# Fitting a nanobody to the strands of a Flavobacterium protein

A tyrosine sat on one of the strands of this binding site, offering both a broad ring to lean on and a hydroxyl for hydrogen bonding. Around it lay isoleucines, small polar side chains and, toward the edges, a few acidic residues. The target was a carboxypeptidase-like regulatory domain-containing protein from Flavobacterium, possibly a single domain of it, and the binder was a nanobody.

Target sequence: MKNFLIALFLGLSAIVYSQNNLKGNVSNINKEKIKGVLVAIPELHKETTTDEFGNFKFDKLASGSFSIIFSHPNYDGYTSIVVLNKKENSYDVVLLEEHTKK

Starting nanobody: QVQLVESGGGLVQAGGSLRLSCAASGRTSRFDLTAWFRQAPGKEREFVAAVQRYQPPLYADSVKGRFTISRDNAKNTVFLQMNSLKPEDTAVYYCAAFWFVKTGERLKYFLYWGQGTQVTVSS

In silico complex, binder last:
């Protein structure tokens, strides 16, 4: 009887550390979706890229506050802080066209 | 070879104010993001405030309206004005700096942390 309760409790505890999911969408000021945006969380050594609909996702992240980076050749780099404190987290970004002038 | 040096910490009574500074050396270009984090004993490091290159400052909900982050025009120093301090604000405060370097078609990114400055708010 007590062995069943202990097993259930231990299994539940193991999930808590890696339950944070993060997803979002990247677009420009004209609301066009941007494919191929590098999205990185340096503290966690995690990277992904946006799909053809501008969507990105990370699964099973640690809880905490982290840097998040958005990079694409045709847009200014964007850096912010994301707070991961619940199971499902969302972060949408508007990138500005590159200020690199000639 | 970037170094971040926090200063301005100390002991203050509840309701008081402190101004933290984060001075950078070894780099003359602007950072893309500079942020303050804090860590109380036995707790995880938490975000406090950030100043970004192209966006408004960010604040943790627990400090909105009380803390103000700002950047010197020289762009090598970031300040955190902390007003209406509470005992719960007691922590070591860390400065962190982030930036991009574009080398041809490649991007590299850097993240550096300071050593921290103690803030103690007595009741």
């Amino acid at each position: 009887m007590k062995n069943f309760l202990i097993a259930l409790f231990l299994g539940l505890s193991a999930i808590v550390y890696s339950q944070n999911n993060l997803k979002g969408n990247v677009s420009n000021i004209n609301k066009e979706k941007i494919k191929g945006v590098l999205v990185a969380i340096p503290e966690l050594h995690k990277e992904t890229t946006t799909d053809e609909f501008g969507n990105f996702k990370f699964d099973k992240l640690a809880s905490g506050s982290f840097s998040i980076i958005f990079s694409h050749p045709n847009y200014d780099g964007y850096t912010s802080i994301v707070v991961l404190n619940k199971k499902e987290n969302s972060y949408d970004v508007v990138l500005l066209e590159e200020h690199t002038k000639k | 070879q970037v170094q971040l040096v926090e200063s301005g910490g100390g002991l203050v009574q509840a309701g008081g104010s402190l101004r933290l500074s984060c001075a950078a050396s070894g780099r003359t270009s602007r950072f893309d993001l500079t942020a303050w984090f804090r860590q109380a004993p036995g707790k995880e490091r938490e975000f406090v405030a950030a100043v970004q290159r192209y966006q408004p400052p960010l604040y943790a909900d627990s400090v909105k309206g009380r803390f103000t982050i700002s950047r010197d025009n020289a762009k090598n120093t970031v300040f955190l004005q902390m007003n209406s301090l509470k005992p719960e604000d007691t922590a070591v405060y860390y400065c962190a700096a982030f930036w991009f370097v574009k080398t041809g078609e490649r991007l590299k990114y850097f993240l550096y942390w300071g050593q921290g400055t103690q803030v103690t708010v007595s009741s």

All structures and outcomes were computed rather than measured, with each effect judged by comparing how the predicted interfaces scored. Residues are numbered sequentially along each chain, without an antibody numbering scheme.

At the start, the nanobody's CDR1 loop laid Leu33 across target Thr79, Ser80 and Ile81, and its framework residue Phe47 also met Ile81. From CDR2, Tyr54 touched target Asp76, while Gln55 leaned on the target's strand tyrosine, Tyr78. CDR3 covered the patch around target Pro42 and Ile69. Each mutant was made from the working design, meaning the best nanobody up to that point.

## CDR2 and the surface around target Tyr78

The first mutant had tyrosine in place of Gln52 and leucine in place of Gln55, and it ranked far worse. Gln52 had grazed target Tyr78, Thr79 and Ser80, and Gln55 had rested against Tyr78. The mutant could not be placed reliably, so a preference for polar amides here was only a guess.

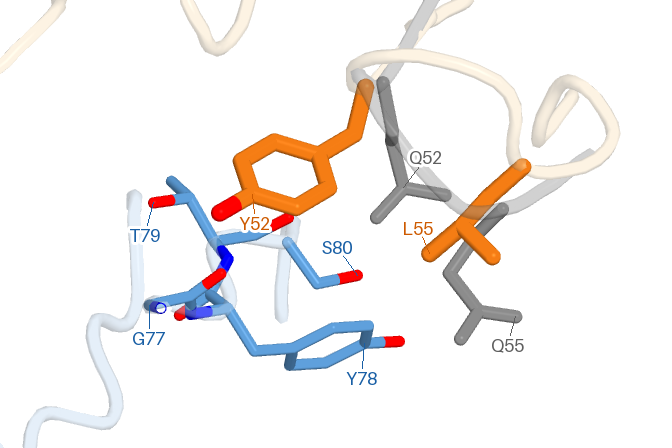
Tyrosine in place of Gln52 and leucine in place of Gln55, overlaid on the earlier pose near target Tyr78 and Ser80, with old side chains gray, new ones orange and target residues blue. Throughout, dashed lines are the polar contacts of just the one model drawn; the text follows the consensus of the predictions, so the two can differ.

Isoleucine in place of Tyr54, with tryptophan in place of Phe98, was predicted to be deleterious. Tyr54 had touched target Asp76, and Phe98 had nestled among target Pro42, Ile69 and Thr79. The larger ring may have fitted poorly, but no dependable structure emerged to show it.

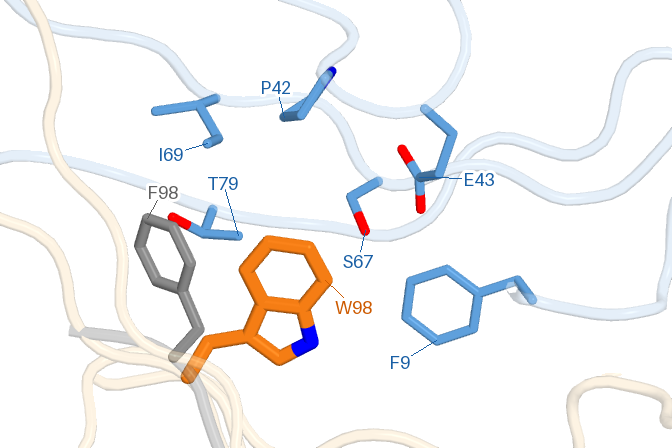
Tryptophan in place of Phe98, near target Pro42, Ile69 and Thr79.

Pairing isoleucine in place of Tyr54 with arginine in place of Leu107 also ranked worse. The original side chains had met target Asp76 and Ser71, respectively, and their replacements' contacts were uncertain. The recurrence of Ile54 cast suspicion on it without isolating it.

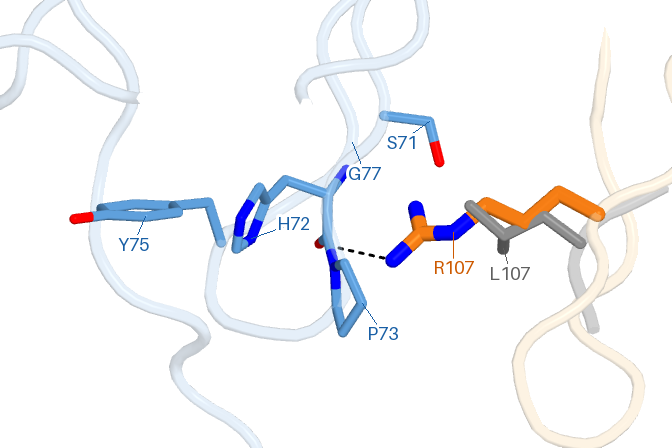
Arginine in place of Leu107, near target Ser71, His72 and Pro73.

## CDR3 and the patch around target Ile69

With lysine in place of Tyr109 and arginine in place of Leu111, the nanobody was inferior by the score. Tyr109 had covered target Ala40, Pro42 and Ile69 and hydrogen-bonded to Glu47, while Leu111 had touched target Glu43. The mutant found no clear placement; perhaps positive charges near those glutamates could not make up for lost packing.

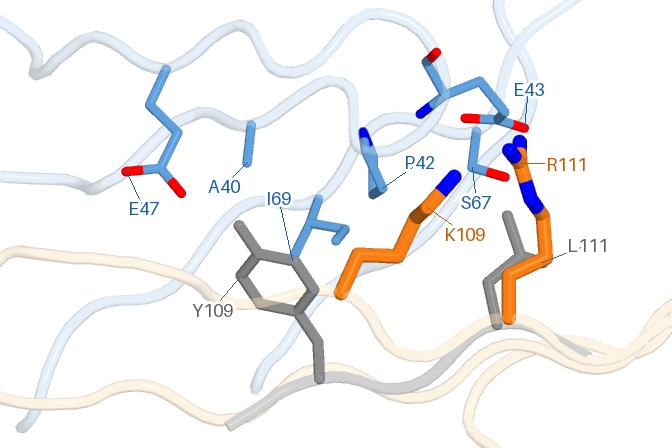
Lysine in place of Tyr109 and arginine in place of Leu111, overlaid on the earlier pose near target Pro42, Glu43 and Glu47.

Histidine in place of Gln52 and asparagine in place of Phe100 were together predicted to be neutral. His52 lay against target Tyr78 and hydrogen-bonded to it and Ser80. Asn100 exchanged the old ring's packing against target Ile69 and Gly77 for a hydrogen bond to Thr79. Elsewhere, binder Tyr54 gained target His99 and binder Leu111 lost target Glu43. Gains and losses may have cancelled, and the working design stayed unchanged.

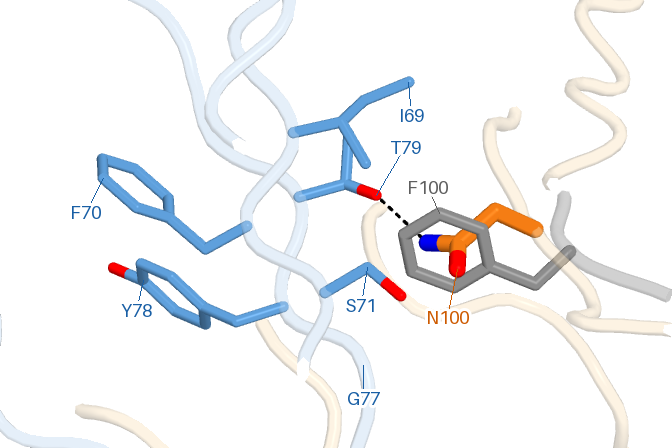
Asparagine in place of Phe100, near target Ile69, Gly77 and Thr79.

Leucine in place of Ala50, combined with glycine in place of Phe100, was predicted to destabilize the complex. Ala50 had only brushed target Ile81, whereas Phe100 had covered target Ile69 and Gly77. Glycine leaves no side chain for packing and can loosen a loop, a plausible cost that the uncertain model could not confirm.

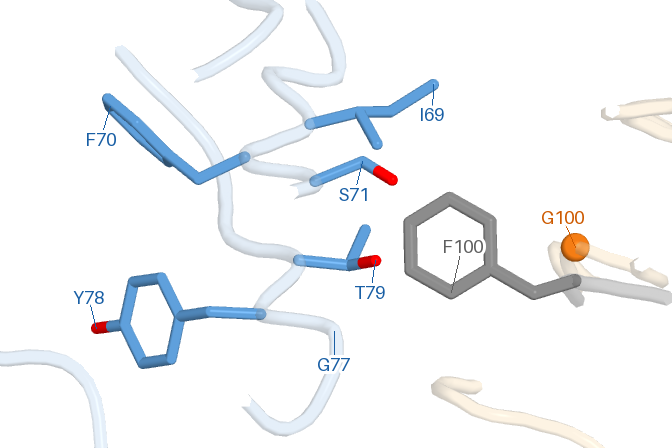
Glycine in place of Phe100, overlaid on the earlier pose near target Ile69, Ser71 and Gly77.

A mutant carrying methionine in place of Phe100 and phenylalanine in place of Tyr109 ranked worse. Both original rings had touched target Ile69, and the mutations removed one ring along with the hydroxyl that could bond to target Glu47. Without a trustworthy pose, the cause remained open.

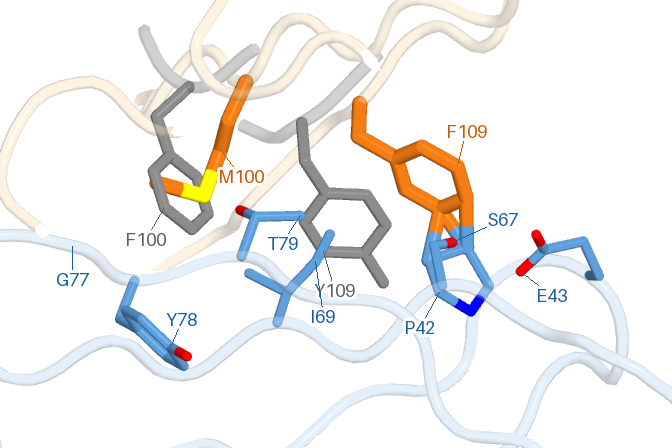
Methionine in place of Phe100 and phenylalanine in place of Tyr109, near target Pro42, Ile69 and Gly77.

## Along the target strand from Tyr78 to Ile81

Phenylalanine in place of both Ala35 and Gln52 was inferior by the score. Ala35 had made no lasting target contact, and Gln52 had only skimmed the strand. The added rings may have crowded their surroundings, although the predicted arrangement was too doubtful to tell.

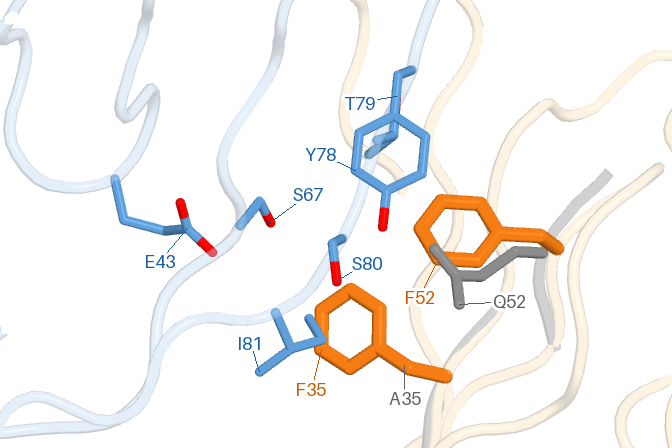
Phenylalanine in place of Gln52 and Ala35, overlaid on the earlier pose near target Tyr78, Ser80 and Ile81.

Methionine in place of Gln52 and alanine in place of Tyr54 were predicted to be deleterious as a pair. They removed an amide near target Tyr78 and the ring that had met target Asp76. Either loss could have mattered, and no convincing pose emerged.

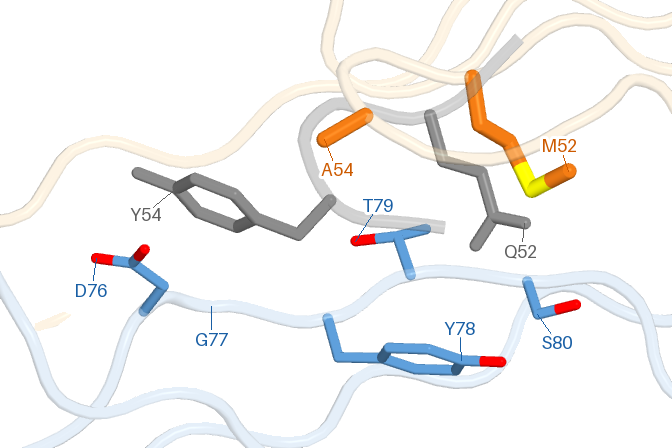
Methionine in place of Gln52 and alanine in place of Tyr54, near target Asp76, Tyr78 and Ser80.

With glutamine in place of Leu58 and phenylalanine in place of Tyr109, the nanobody ranked far better. Leu58 had hardly reached the strand, but Gln58 lay against target Ser80 and hydrogen-bonded to it and to the backbone of Ile81. Phe109 kept target Pro42 and Ile69 while losing Ala40 and the bond to Glu47. Binder Gln52 now packed against and hydrogen-bonded to target Tyr78, and binder Phe47 reached target Val83.

An amide can both donate and accept hydrogen bonds, so Gln58 seemed well suited to this strand, though its effect was not isolated. Both mutations entered the working design.

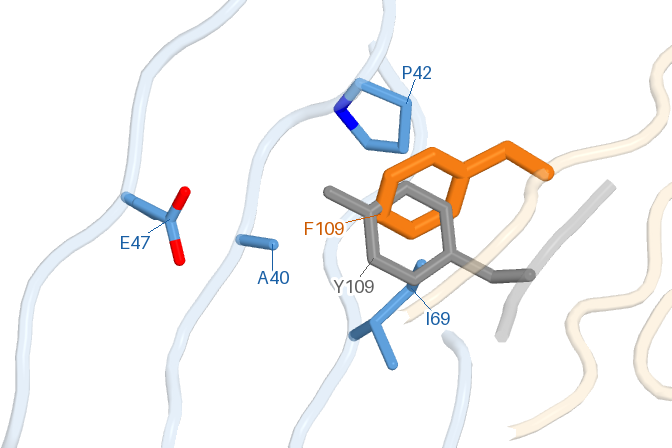
Phenylalanine in place of Tyr109, near target Ala40, Pro42, Glu47 and Ile69.

## The middle of the site, around target Thr79

Isoleucine in place of Leu33, with tryptophan in place of Phe98, was predicted to destabilize the complex greatly. Leu33 had spanned target Thr79 to Ile81, and Phe98 had met target Pro42, Ser67, Ile69 and Thr79. Both replacements were hydrophobic, which suggested a problem of shape, but the mutant had no reliable pose to inspect.

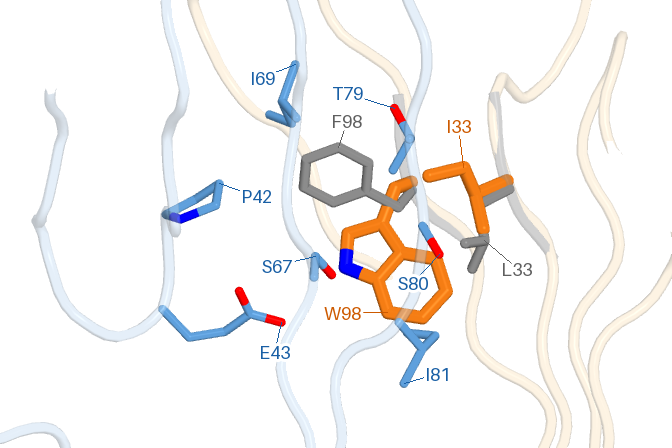
Tryptophan in place of Phe98 and isoleucine in place of Leu33, overlaid on the earlier pose near target Ile69, Thr79 and Ile81.

Phenylalanine in place of Gln55 and isoleucine in place of Phe98 together ranked worse. Phe55 kept target Tyr78 and added Leu96, but lost the glutamine's hydrogen bond to the backbone of target Val94. Ile98 retained only target Thr79, letting go of Pro42, Ser67 and Ile69. These losses apparently outweighed the gains, which included binder Leu107 touching target Ser71.

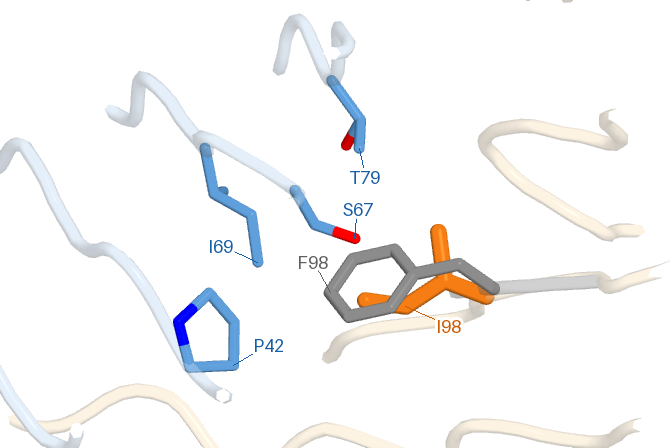
Isoleucine in place of Phe98, near target Pro42, Ser67, Ile69 and Thr79.

Arginine in place of both Leu33 and Phe109 was far inferior by the score. The old side chains had covered target Thr79 to Ile81 and the Pro42 and Ile69 patch, respectively. Burying charges against those uncharged surfaces was probably costly, though the new contacts could not be established.

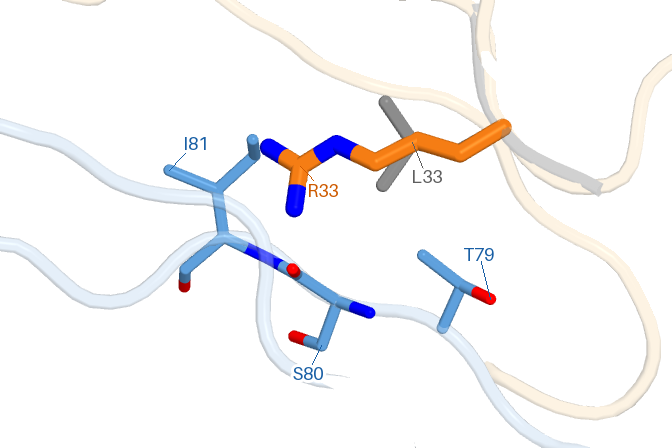
Arginine in place of Leu33, overlaid on the earlier pose near target Thr79, Ser80 and Ile81.

## From target Glu43 across to Ile81

A mutant carrying tyrosine in place of Arg53 and asparagine in place of Leu111 ranked better. Position 53 had no persistent target contact before or after, and Asn111 gave up the leucine's faint touch on target Glu43. Binder Gln55 gained target Leu96 and binder Phe109 gained target Ser67, while binder Tyr54 lost target Asp76 and binder Phe98 lost target Pro42 and Ile69. The contacts did not explain the improvement. Both mutations were carried forward.

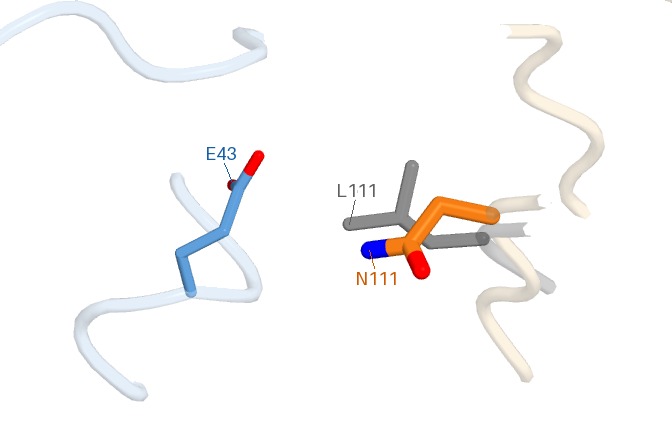
Asparagine in place of Leu111, near target Glu43.

Aspartate in place of Phe98, with glutamate in place of Phe100, was predicted to be strongly deleterious. Phe98 had by then rested on target Ser67 and Ile81, and Phe100 on target Ile69. No credible pose emerged, and carboxylates, which are costly to strip of water, were presumably poor partners for those isoleucines.

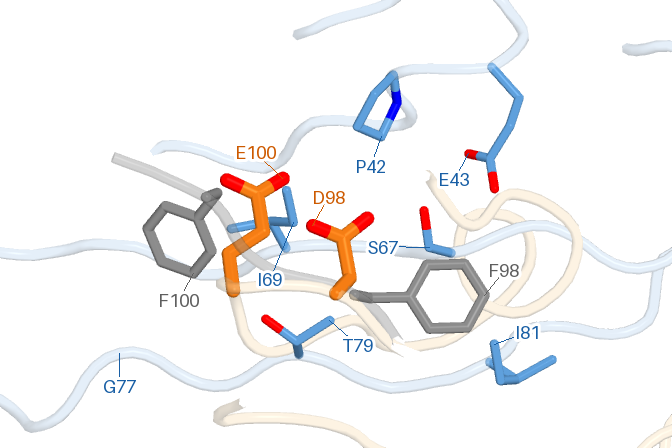
Glutamate in place of Phe100 and aspartate in place of Phe98, overlaid on the earlier pose near target Ser67, Ile69 and Ile81.

With valine in place of Leu33 and tyrosine in place of Phe109, the nanobody ranked far worse. Val33 held target Thr79 but lost Ser80 and Ile81. Tyr109 kept target Pro42, Ser67 and Ile69, lost Glu43 and hydrogen-bonded to Ser67.

The pose also shifted. Binder Asp32 bonded to target Thr79, binder Tyr54 moved from target His99 to Leu96, and binder Gln55 and Phe98 lost target Leu96 and Ser67, respectively. Valine may have been too short to span the strand.

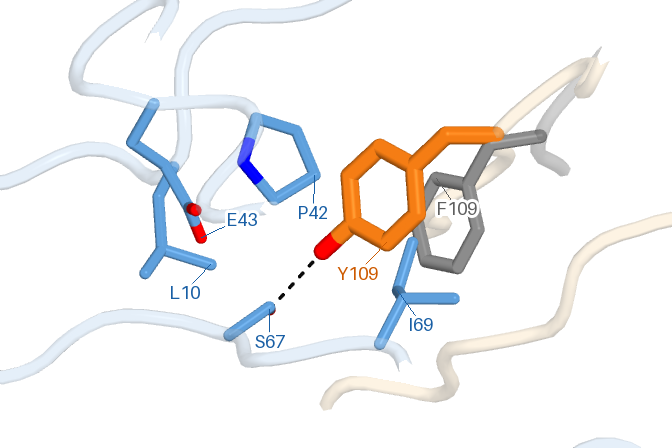
Tyrosine in place of Phe109, near target Pro42, Glu43, Ser67 and Ile69.

## CDR3 between target Leu38 and Gly77

Tyrosine in place of both Leu107 and Phe109 was predicted to be beneficial. Where Leu107 had touched only target Leu38, Tyr107 spread over Leu38, Ala40, Pro42 and Ile69, a nonpolar surface that plausibly suited a broad ring. Tyr109 gave up target Glu43 and Ile69, kept Pro42 and Ser67, and hydrogen-bonded to Ser67. Binder Asp32 bonded to target Thr79, and binder Tyr54 took over target Leu96 from binder Gln55.

Both tyrosines joined the working design. Since Tyr109 had also appeared in the preceding mutant, Val33 became the likelier cause of that setback.

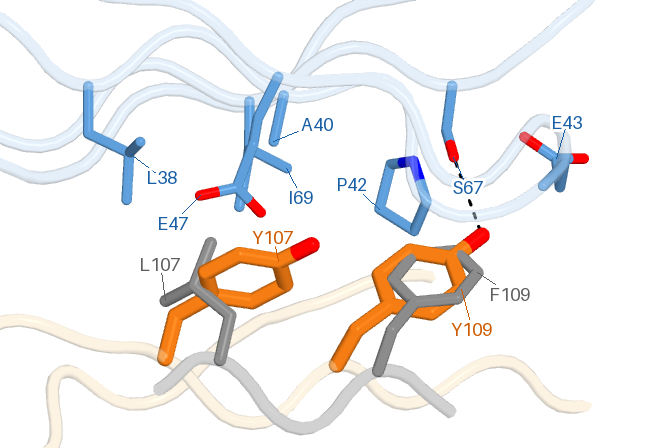
Tyrosine in place of Phe109 and Leu107, near target Leu38, Ala40, Pro42, Ser67 and Ile69.

Isoleucine in place of both Pro57 and Phe100 was inferior by the score. Neither residue at position 57 held a steady target contact. Ile100 kept target Ile69 and Gly77 and traded Ser71 for Tyr78 and Thr79. Binder Phe37 gained target Ile81, and binder Lys102 reached target Gly77 and the Pro73 backbone. However, binder Asp32 and Leu33 both lost target Thr79, so a disturbed CDR1 may have been the price.

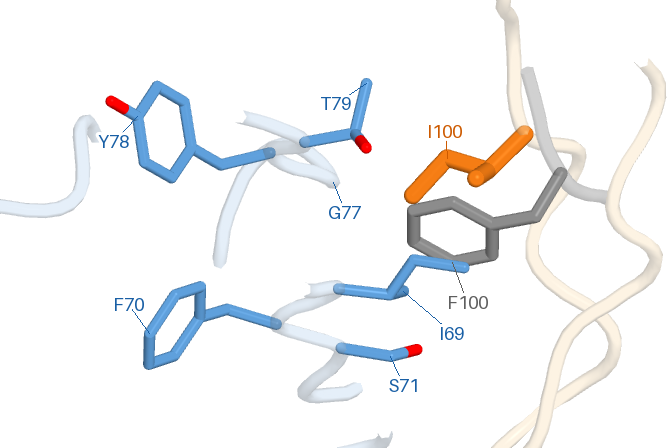
Isoleucine in place of Phe100, near target Ile69, Ser71, Gly77 and Thr79.

Asparagine in place of Gln52, with arginine in place of Tyr107, was predicted to be neutral. The shorter Asn52 still touched target Tyr78 but lost the hydrogen bonds to it and to the Thr79 backbone. Arg107 kept target Leu38 and exchanged the ring's other contacts for a salt bridge to target Glu47.

Binder Asp32 lost target Thr79, binder Tyr54 moved from target Leu96 to Asp76, and binder Phe37 and Gln55 gained target Ile81 and Leu96, respectively. The salt bridge may have helped offset the losses. Neither mutation was kept.

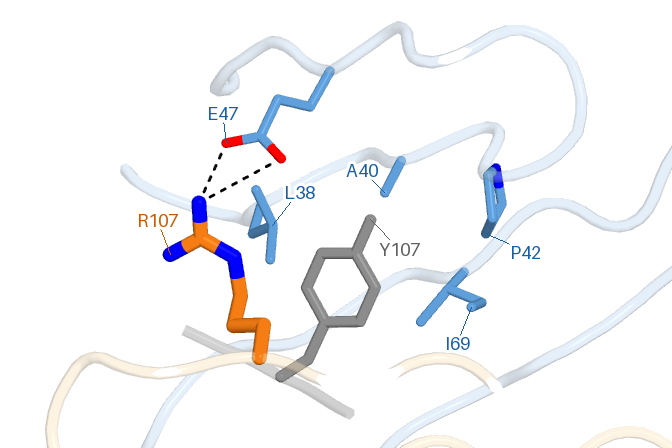
Arginine in place of Tyr107, near target Leu38, Pro42, Glu47 and Ile69.

## The interface as a whole

The best design had tyrosine in place of Arg53, glutamine in place of Leu58, tyrosine in place of Leu107 and asparagine in place of Leu111, with position 109 back at its original tyrosine. It ranked far better than the starting nanobody, and its interface was predicted with confidence.

Final nanobody: QVQLVESGGGLVQAGGSLRLSCAASGRTSRFDLTAWFRQAPGKEREFVAAVQYYQPPQYADSVKGRFTISRDNAKNTVFLQMNSLKPEDTAVYYCAAFWFVKTGERYKYFNYWGQGTQVTVSS

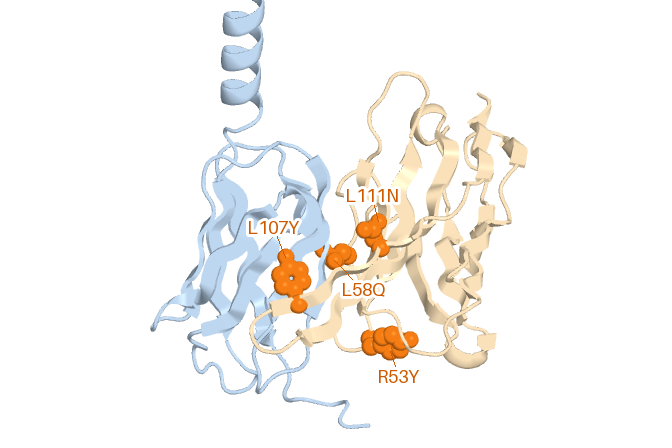
The whole final complex, with the target pale blue, the binder pale orange and side chains that differ from the start as orange spheres.

Along the target strand from Tyr78 to Ile81, the predictions favored hydrogen-bonding side chains beside well-fitted hydrophobic ones. Binder Gln52 bonded to target Tyr78 and the Thr79 backbone, binder Gln58 to target Ser80 and the Ile81 backbone, and binder Asp32 to target Thr79. Binder Gln55 linked target Tyr78 with the Val94 backbone, while binder Leu33 and Phe47 covered target Ile81.

Across target Leu38, Pro42, Ser67 and Ile69, the predictions favored aromatic CDR3 residues: phenylalanine at 98 and 100, tyrosine at 107, and either ring at 109. Charge fitted at the rim, where binder Arg106 paired with target Glu47 and binder Lys102 bonded to the backbone of target His72 and Tyr75. Asparagine at 100 and arginine at 107 were tolerated in mutants where they found polar partners.

The predictions argued against replacing binder Leu33, resizing Phe98, or putting charges at 33, 98, 100 or 109, as well as against aliphatic replacements for Tyr54 and large hydrophobic residues at 52 or 55. Because every mutation came with a partner, these cautions applied most firmly to the combinations tried.